A lone tyrosine, the only aromatic residue in the binding site, lay on a strand of the target, an ATP-binding protein from Actinomycetes. Beside that strand ran a helix bearing both charged and nonpolar side chains.

The target sequence, possibly one domain of the protein, was: MEVKIGVQHAPREIVLESGQTAEEIERTVAEALTGKSQLLSLVDEHGRRVVVPADRLAYVDIGEPSGRKVGFGAL

The binder was a 125-residue nanobody, which started as: DVQLVESGGGLVQPGGSLRLSCAASGFTSSIRVMGWFRQAPGKEREFIGAIVVRNGNTEYAISERGRFTISRDNSKNTLYLQMNSLRPEDTAVYYCAAATRILLLMRDENAWQYWGQGTLVTVSS

All structures here were computed, and each outcome rests on a prediction model's interface score, with no experiment to confirm it. Residues are numbered sequentially along each chain, not by an antibody scheme. Each design was made from, and compared with, the best one so far, called the template.

The first design was R32N+R101N. In CDR1, R32 had formed a salt bridge with E26 of the target helix, while R101 in CDR3 had rested against Y59 and D61 of the target strand. Predicted affinity fell sharply, and the nanobody could no longer be placed reliably. Two short, neutral asparagines probably lacked the reach and charge to engage this acidic surface, though their effects could not be separated.

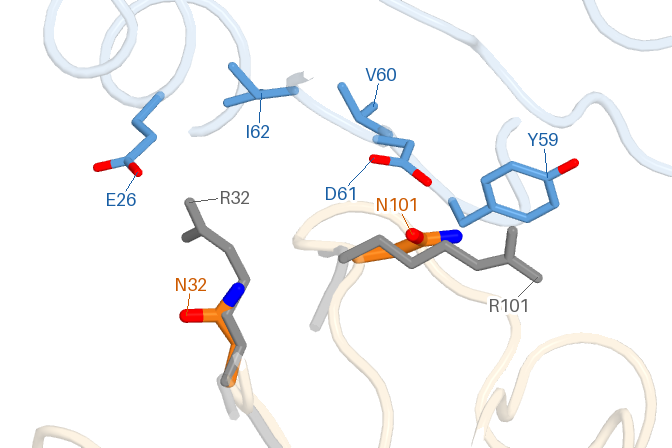
R32N+R101N overlaid on the template's pose near target E26, Y59 and D61, with old side chains gray, new ones orange and target residues blue. Here and below, any dashes link polar atoms that lie close in one sampled model; the text follows the consensus of the predictions, so the two can differ.

I102W+L104D changed two CDR3 residues that had hydrogen-bonded, backbone to backbone, with the target strand: I102 with V60, and L104 with A58. L104 had also packed against target L33, L57, A58 and Y59. The design was far inferior by the score and gave no dependable binding geometry. Burying an aspartate among nonpolar groups would be costly, and tryptophan may have been too bulky.

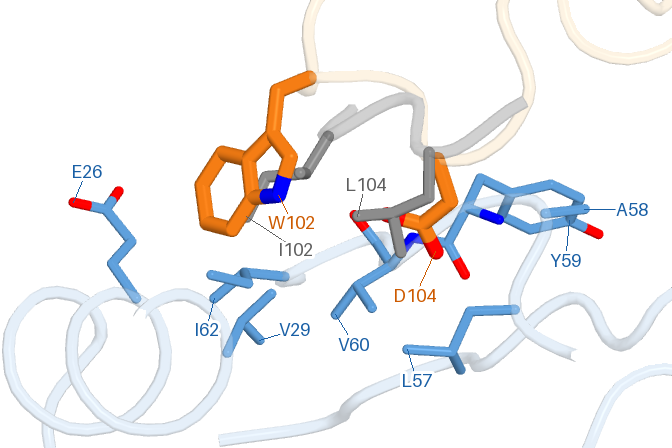
I102W+L104D overlaid on the template's pose, beside target V29, L57, Y59 and V60.

In R54H+I102F, histidine replaced the CDR2 arginine that had paired with target E26, and phenylalanine replaced the isoleucine bonded to target V60. Predicted affinity dropped steeply, leaving the arrangement of the complex uncertain. Crowding by a ring at binder position 102 was one possible cause, and a poor fit of histidine against the helix was another.

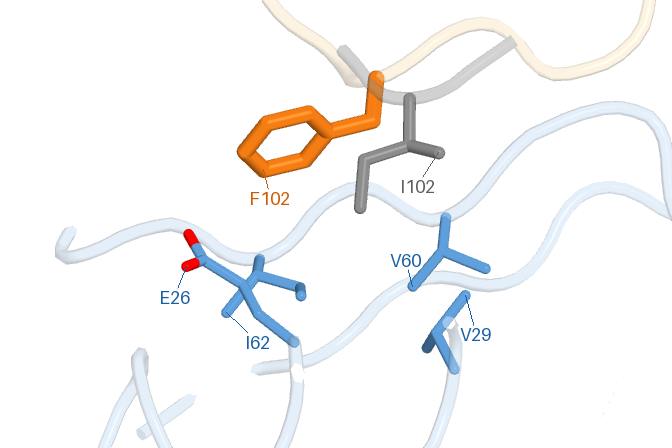
I102F among target E26, V29, V60 and I62.

I102P+L105W again altered the partner of target V60, together with L105, which had touched target Q8 and bonded to the backbone of A58. This design scored far below the template, with no trustworthy pose. Proline has no amide hydrogen and restricts the backbone, so it plausibly disturbed the strand pairing, although the large tryptophan could also have contributed.

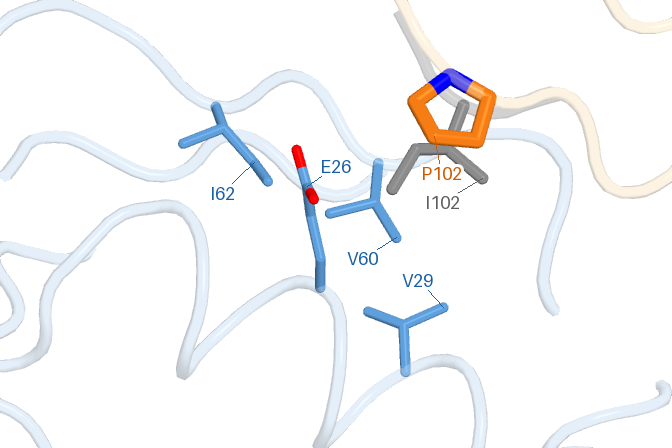
I102P overlaid on the template's pose, near target E26, V29, V60 and I62.

V52L+R101K made two conservative replacements. V52 in CDR2 had made no consistent contact, and R101 had lain against target Y59 and D61. Predicted affinity rose, and this design became the template. L52 reached target L33, while K101 kept the arginine's neighbors. The pose shifted as well: binder R54 packed against target E26 and gained a salt bridge with E64, binder L105 packed against A58, and binder R32 lost its bridge with E26. Leucine's extra carbon may have closed a gap at the helix, but neither replacement was tested alone.

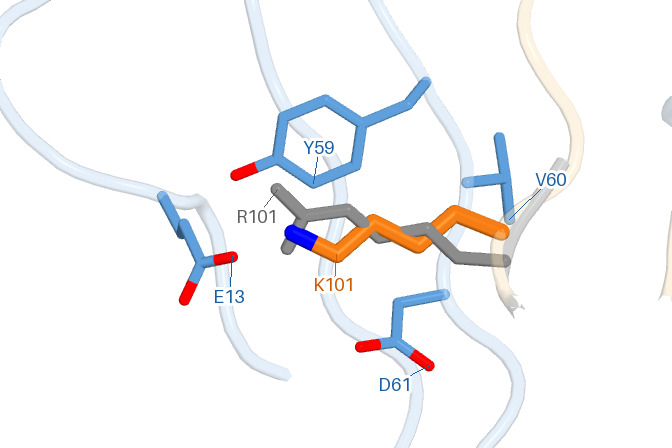
R101K beside target Y59, V60 and D61.

Next came R54Y+L103Y+M106L. R54 had bridged target E26 and E64, L103 had only grazed target L33, A58 and Y59, and M106 had leaned on L33. The result was far inferior by the score. No reliable complex emerged, so contacts could not explain the loss, though two added rings may have been hard to accommodate.

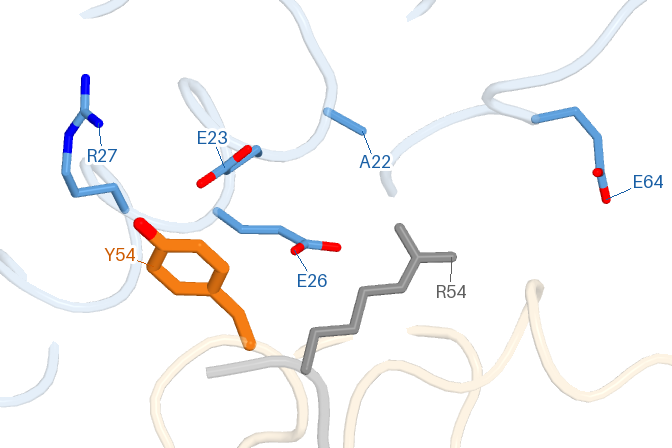
R54Y near target A22, E23, E26 and E64.

L104F was a single replacement of the leucine that had sat among target L33, L57, A58 and Y59. Predicted affinity rose greatly, and F104 was carried forward in the template. The phenylalanine retained those contacts and the backbone bond with A58, and it also reached V29 and A32 on the target helix. Binder R32 regained its salt bridge with E26. The larger ring probably filled a nonpolar pocket between helix and strand that leucine had only partly occupied.

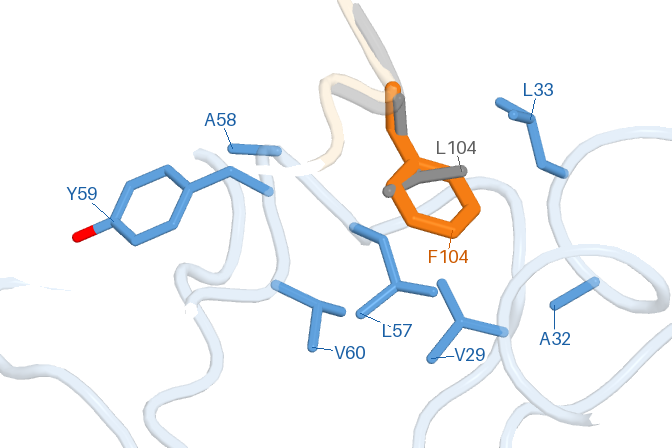
L104F among target V29, A32, L33, L57, A58 and Y59.

F104M+L105F exchanged the ring in that pocket for methionine and placed a ring next door, where L105 had contacted target Q8 and A58. By the score it was much inferior, and its docking was uncertain. Flexible methionine may have filled the pocket less well, and a ring one position along would be unlikely to compensate, since neighboring side chains in an extended segment point in different directions.

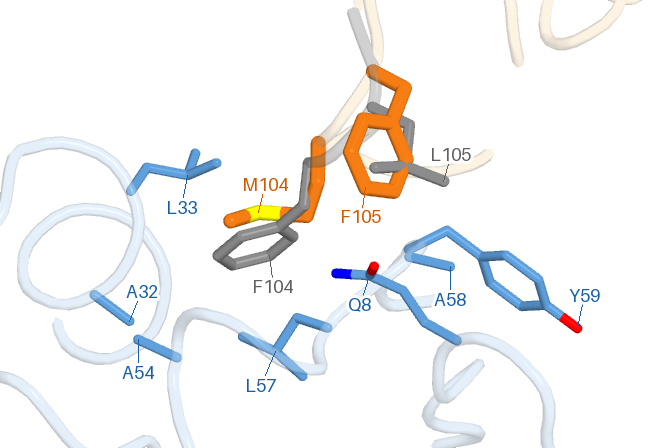
F104M+L105F with target Q8, L33, L57, A58 and Y59.

N57S shortened a CDR2 residue that had brushed target A30 and T34. Predicted affinity was essentially unchanged, and the template was kept. Serine made only a glancing contact with T34, suggesting that neither small polar side chain contributed much at this edge.

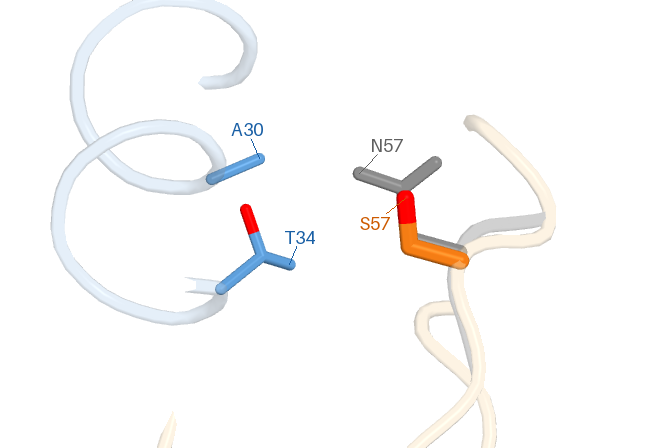
N57S beside target A30 and T34.

R54S+F104L+L105F replaced the arginine paired with target E26 and E64, returned the pocket residue to leucine, and enlarged the side chain that had met target Q8 and A58. Predicted affinity fell heavily, with no convincing placement of the binder. Leucine had already proved inferior to phenylalanine at position 104, which likely explained part of the fall. The shares of the other replacements remained unknown.

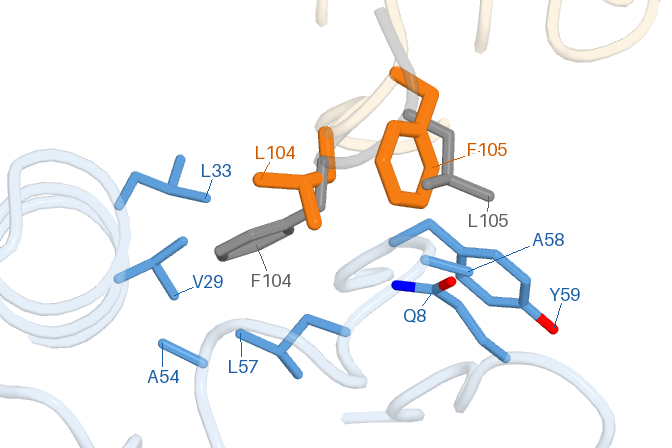
F104L+L105F near target Q8, V29, L33 and Y59.

K101L+F104T put leucine where lysine had touched target Y59 and D61, and threonine where the ring had spanned helix and strand. The design was far inferior to the template by the score, and its interface could not be modelled with confidence. Small, polar threonine seemed the likelier cause, but a paired change could not establish that.

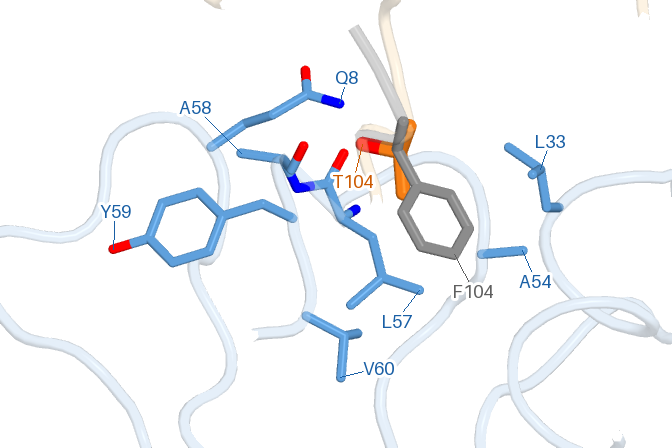
F104T overlaid on the template's pose, among target L33, L57, A58 and Y59.

F104T was then made alone, removing the ring that had contacted target V29, A32, L33, L57, A58 and Y59. Predicted affinity again fell a long way, and no dependable pose was found. This replacement was therefore enough to cause a large loss, probably because it left the pocket underfilled and brought a hydroxyl into nonpolar surroundings.

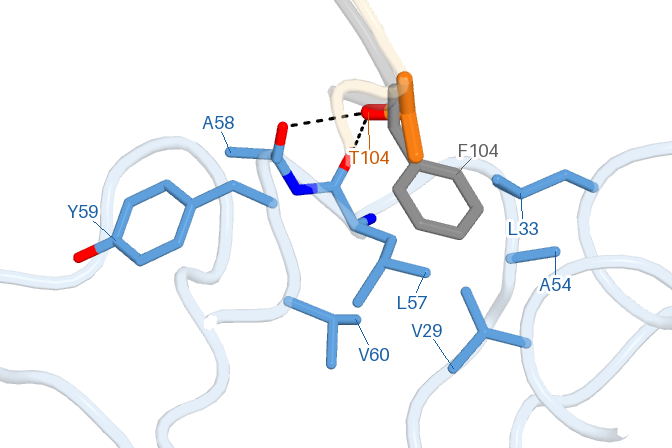
F104T with target V29, L33, L57, A58 and Y59.

In R32N+K101R, the old R32 had formed salt bridges with target E26 and E64, and K101 had rested on target Y59 and D61. The design was markedly inferior by the score. N32 made no lasting contact, although R101 added a salt bridge with D61. As the pose shifted, binder F104 gained contact with V60, but binder L52 and M106 left L33, and R54 lost its bridge with E26. Since arginine at 101 had been compatible with the starting interface, losing R32 was the more plausible cause. It may have helped orient the nanobody.

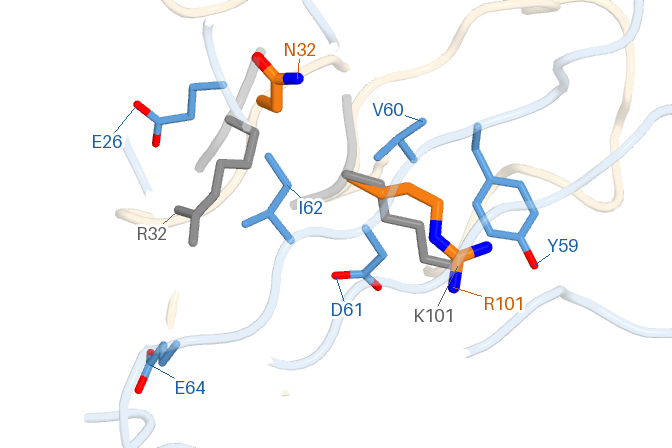
R32N+K101R near target E26, Y59, D61 and E64.

N55V+N57S+E59L changed three binder residues in CDR2. N55 had skimmed target A30, N57 had skimmed A30 and T34, and E59 had found no regular partner. This design was superior by the score, and all three replacements entered the template. V55 packed against target E26 and R27 and made a backbone hydrogen bond to E26, L59 reached target L33, and S57 stayed peripheral. Binder L52 also gained contact with A30, and I102 with E26. Broader nonpolar coverage of the helix was the likely benefit. N57S had been neutral alone, which pointed to the other two without distinguishing them.

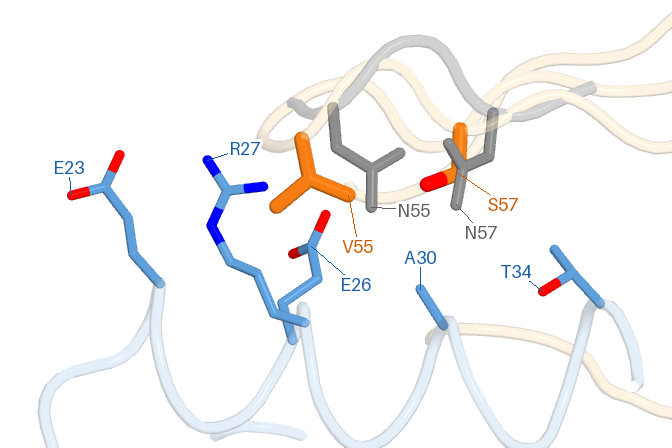
N55V+N57S along target E26, R27, A30 and T34.

R54L+K101R+I102L followed. R54 had packed against target A22, E23 and E26 and bridged E26 and E64. K101 had touched target Y59 and D61, and I102 had touched E26 and V29 while bonding to V60. Predicted affinity held about level, so the template stayed. All three new residues preserved the packing, and the backbone bonds at positions 54 and 102 survived. Leucine could form no salt bridges, so charge at 54 appeared dispensable in this setting, unless the accompanying replacements offset its loss.

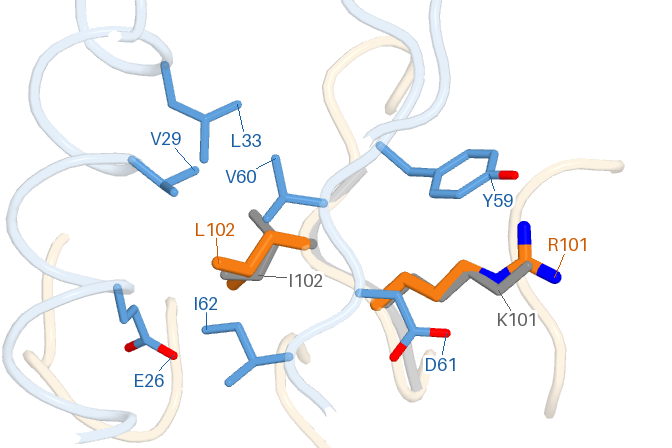
K101R+I102L beside target E26, V29, Y59, V60 and D61.

F27W+L105R combined a CDR1 position that had made no persistent contact with the leucine lying against target Q8 and A58. The design was comparable by the score and was not adopted. W27 remained uninvolved, and R105 packed against Q8 only. Position 105 seemed able to accept a flexible, charged side chain, perhaps because its tip could reach solvent.

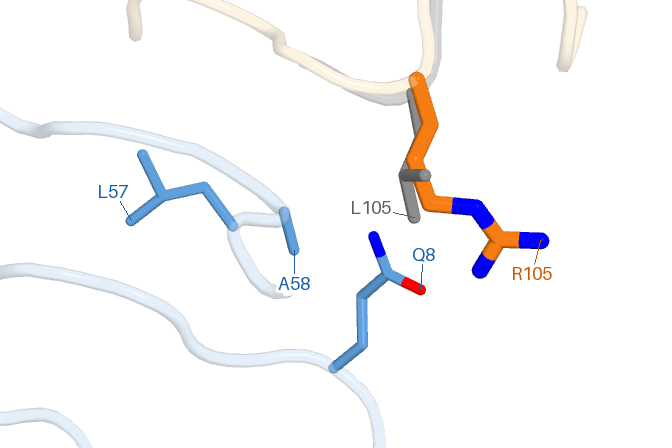
L105R near target Q8, L57 and A58.

S57R lengthened the binder serine that had lightly touched target A30 and T34. Predicted affinity hardly moved, and serine was retained. The arginine packed against T34 but also approached the positive charge of target K36, so repulsion may have cancelled any benefit from the added contact.

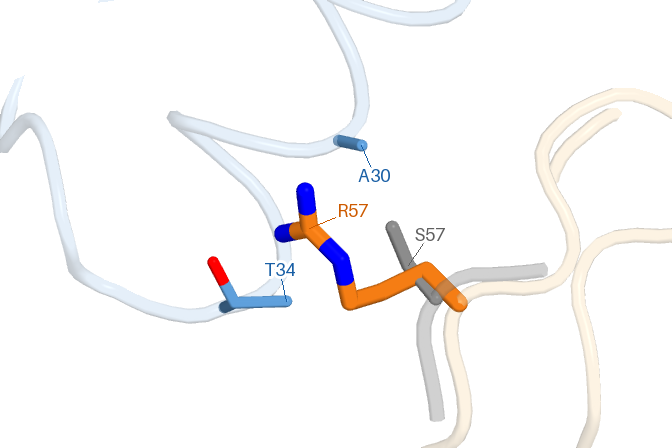
S57R beside target A30 and T34.

F104P placed proline where phenylalanine had occupied the pocket and bonded to the backbone of target A58. Predicted affinity fell drastically, and the binding mode became unclear. Proline probably failed on two counts, being too small for the pocket and unable to donate a backbone hydrogen bond.

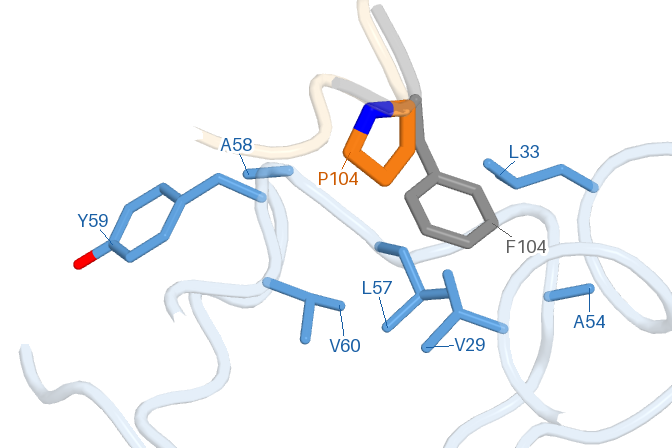
F104P among target V29, L33, L57, A58 and Y59.

K101I removed the positive charge from the residue lying across target Y59 and D61. The design was about equal by the score, leaving the template unchanged. Isoleucine touched the same two residues, which suggested that packing mattered more here than attraction to the aspartate.

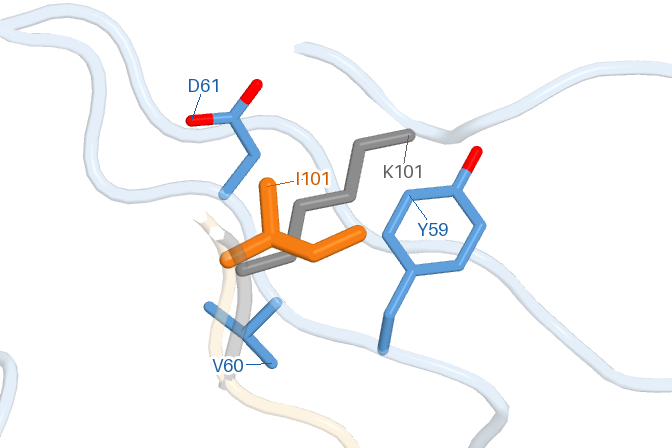
K101I beside target Y59, V60 and D61.

The best design overall was V52L+N55V+N57S+E59L+R101K+L104F. It was far superior to the start by the score, and its interface was predicted with confidence.

Its sequence was: DVQLVESGGGLVQPGGSLRLSCAASGFTSSIRVMGWFRQAPGKEREFIGAILVRVGSTLYAISERGRFTISRDNSKNTLYLQMNSLRPEDTAVYYCAAATKILFLMRDENAWQYWGQGTLVTVSS

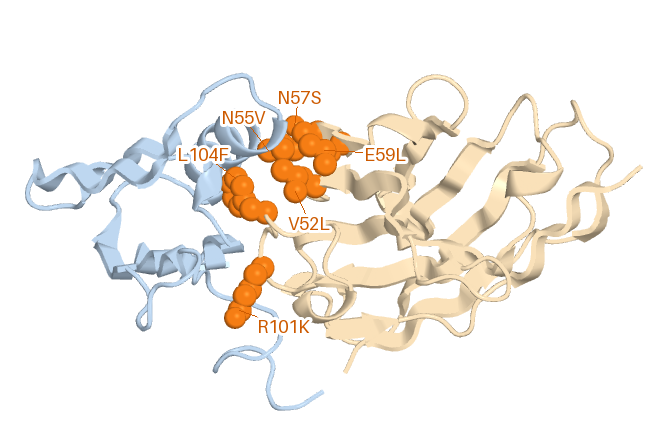
The whole final complex, with the target pale blue, the binder pale orange and the side chains that differ from the start as orange spheres.

Against this target, the predictions favored a CDR3 that paired its backbone with the target strand, through binder positions 102 and 104, and set a phenylalanine at 104 into the pocket lined by target V29, A32, L33, L57, A58 and Y59. That ring was the clearest single preference. Around it, they favored aliphatic side chains covering the helix: binder L52, L59 and M106 against L33, V55 against E26 and R27, and isoleucine or leucine at 102 against E26 and V29. The evidence for these came from contacts and combined replacements.

The predictions also favored keeping binder R32 near the target's glutamates, where it paired with E64 in the best design. Charge seemed less important elsewhere. Binder position 54 accepted arginine or leucine, 101 accepted lysine, arginine or isoleucine, 105 accepted leucine or arginine, and 57 took asparagine, serine or arginine with little effect.

The clearest things to avoid were threonine or proline at binder position 104, or a return to leucine there. Aspartate or methionine at 104, proline at 102, aromatic rings at 54, 102, 103 or 105, serine at 54 and asparagine at 32 or 101 appeared only in combinations that scored far lower, so the predictions argued against them with less certainty.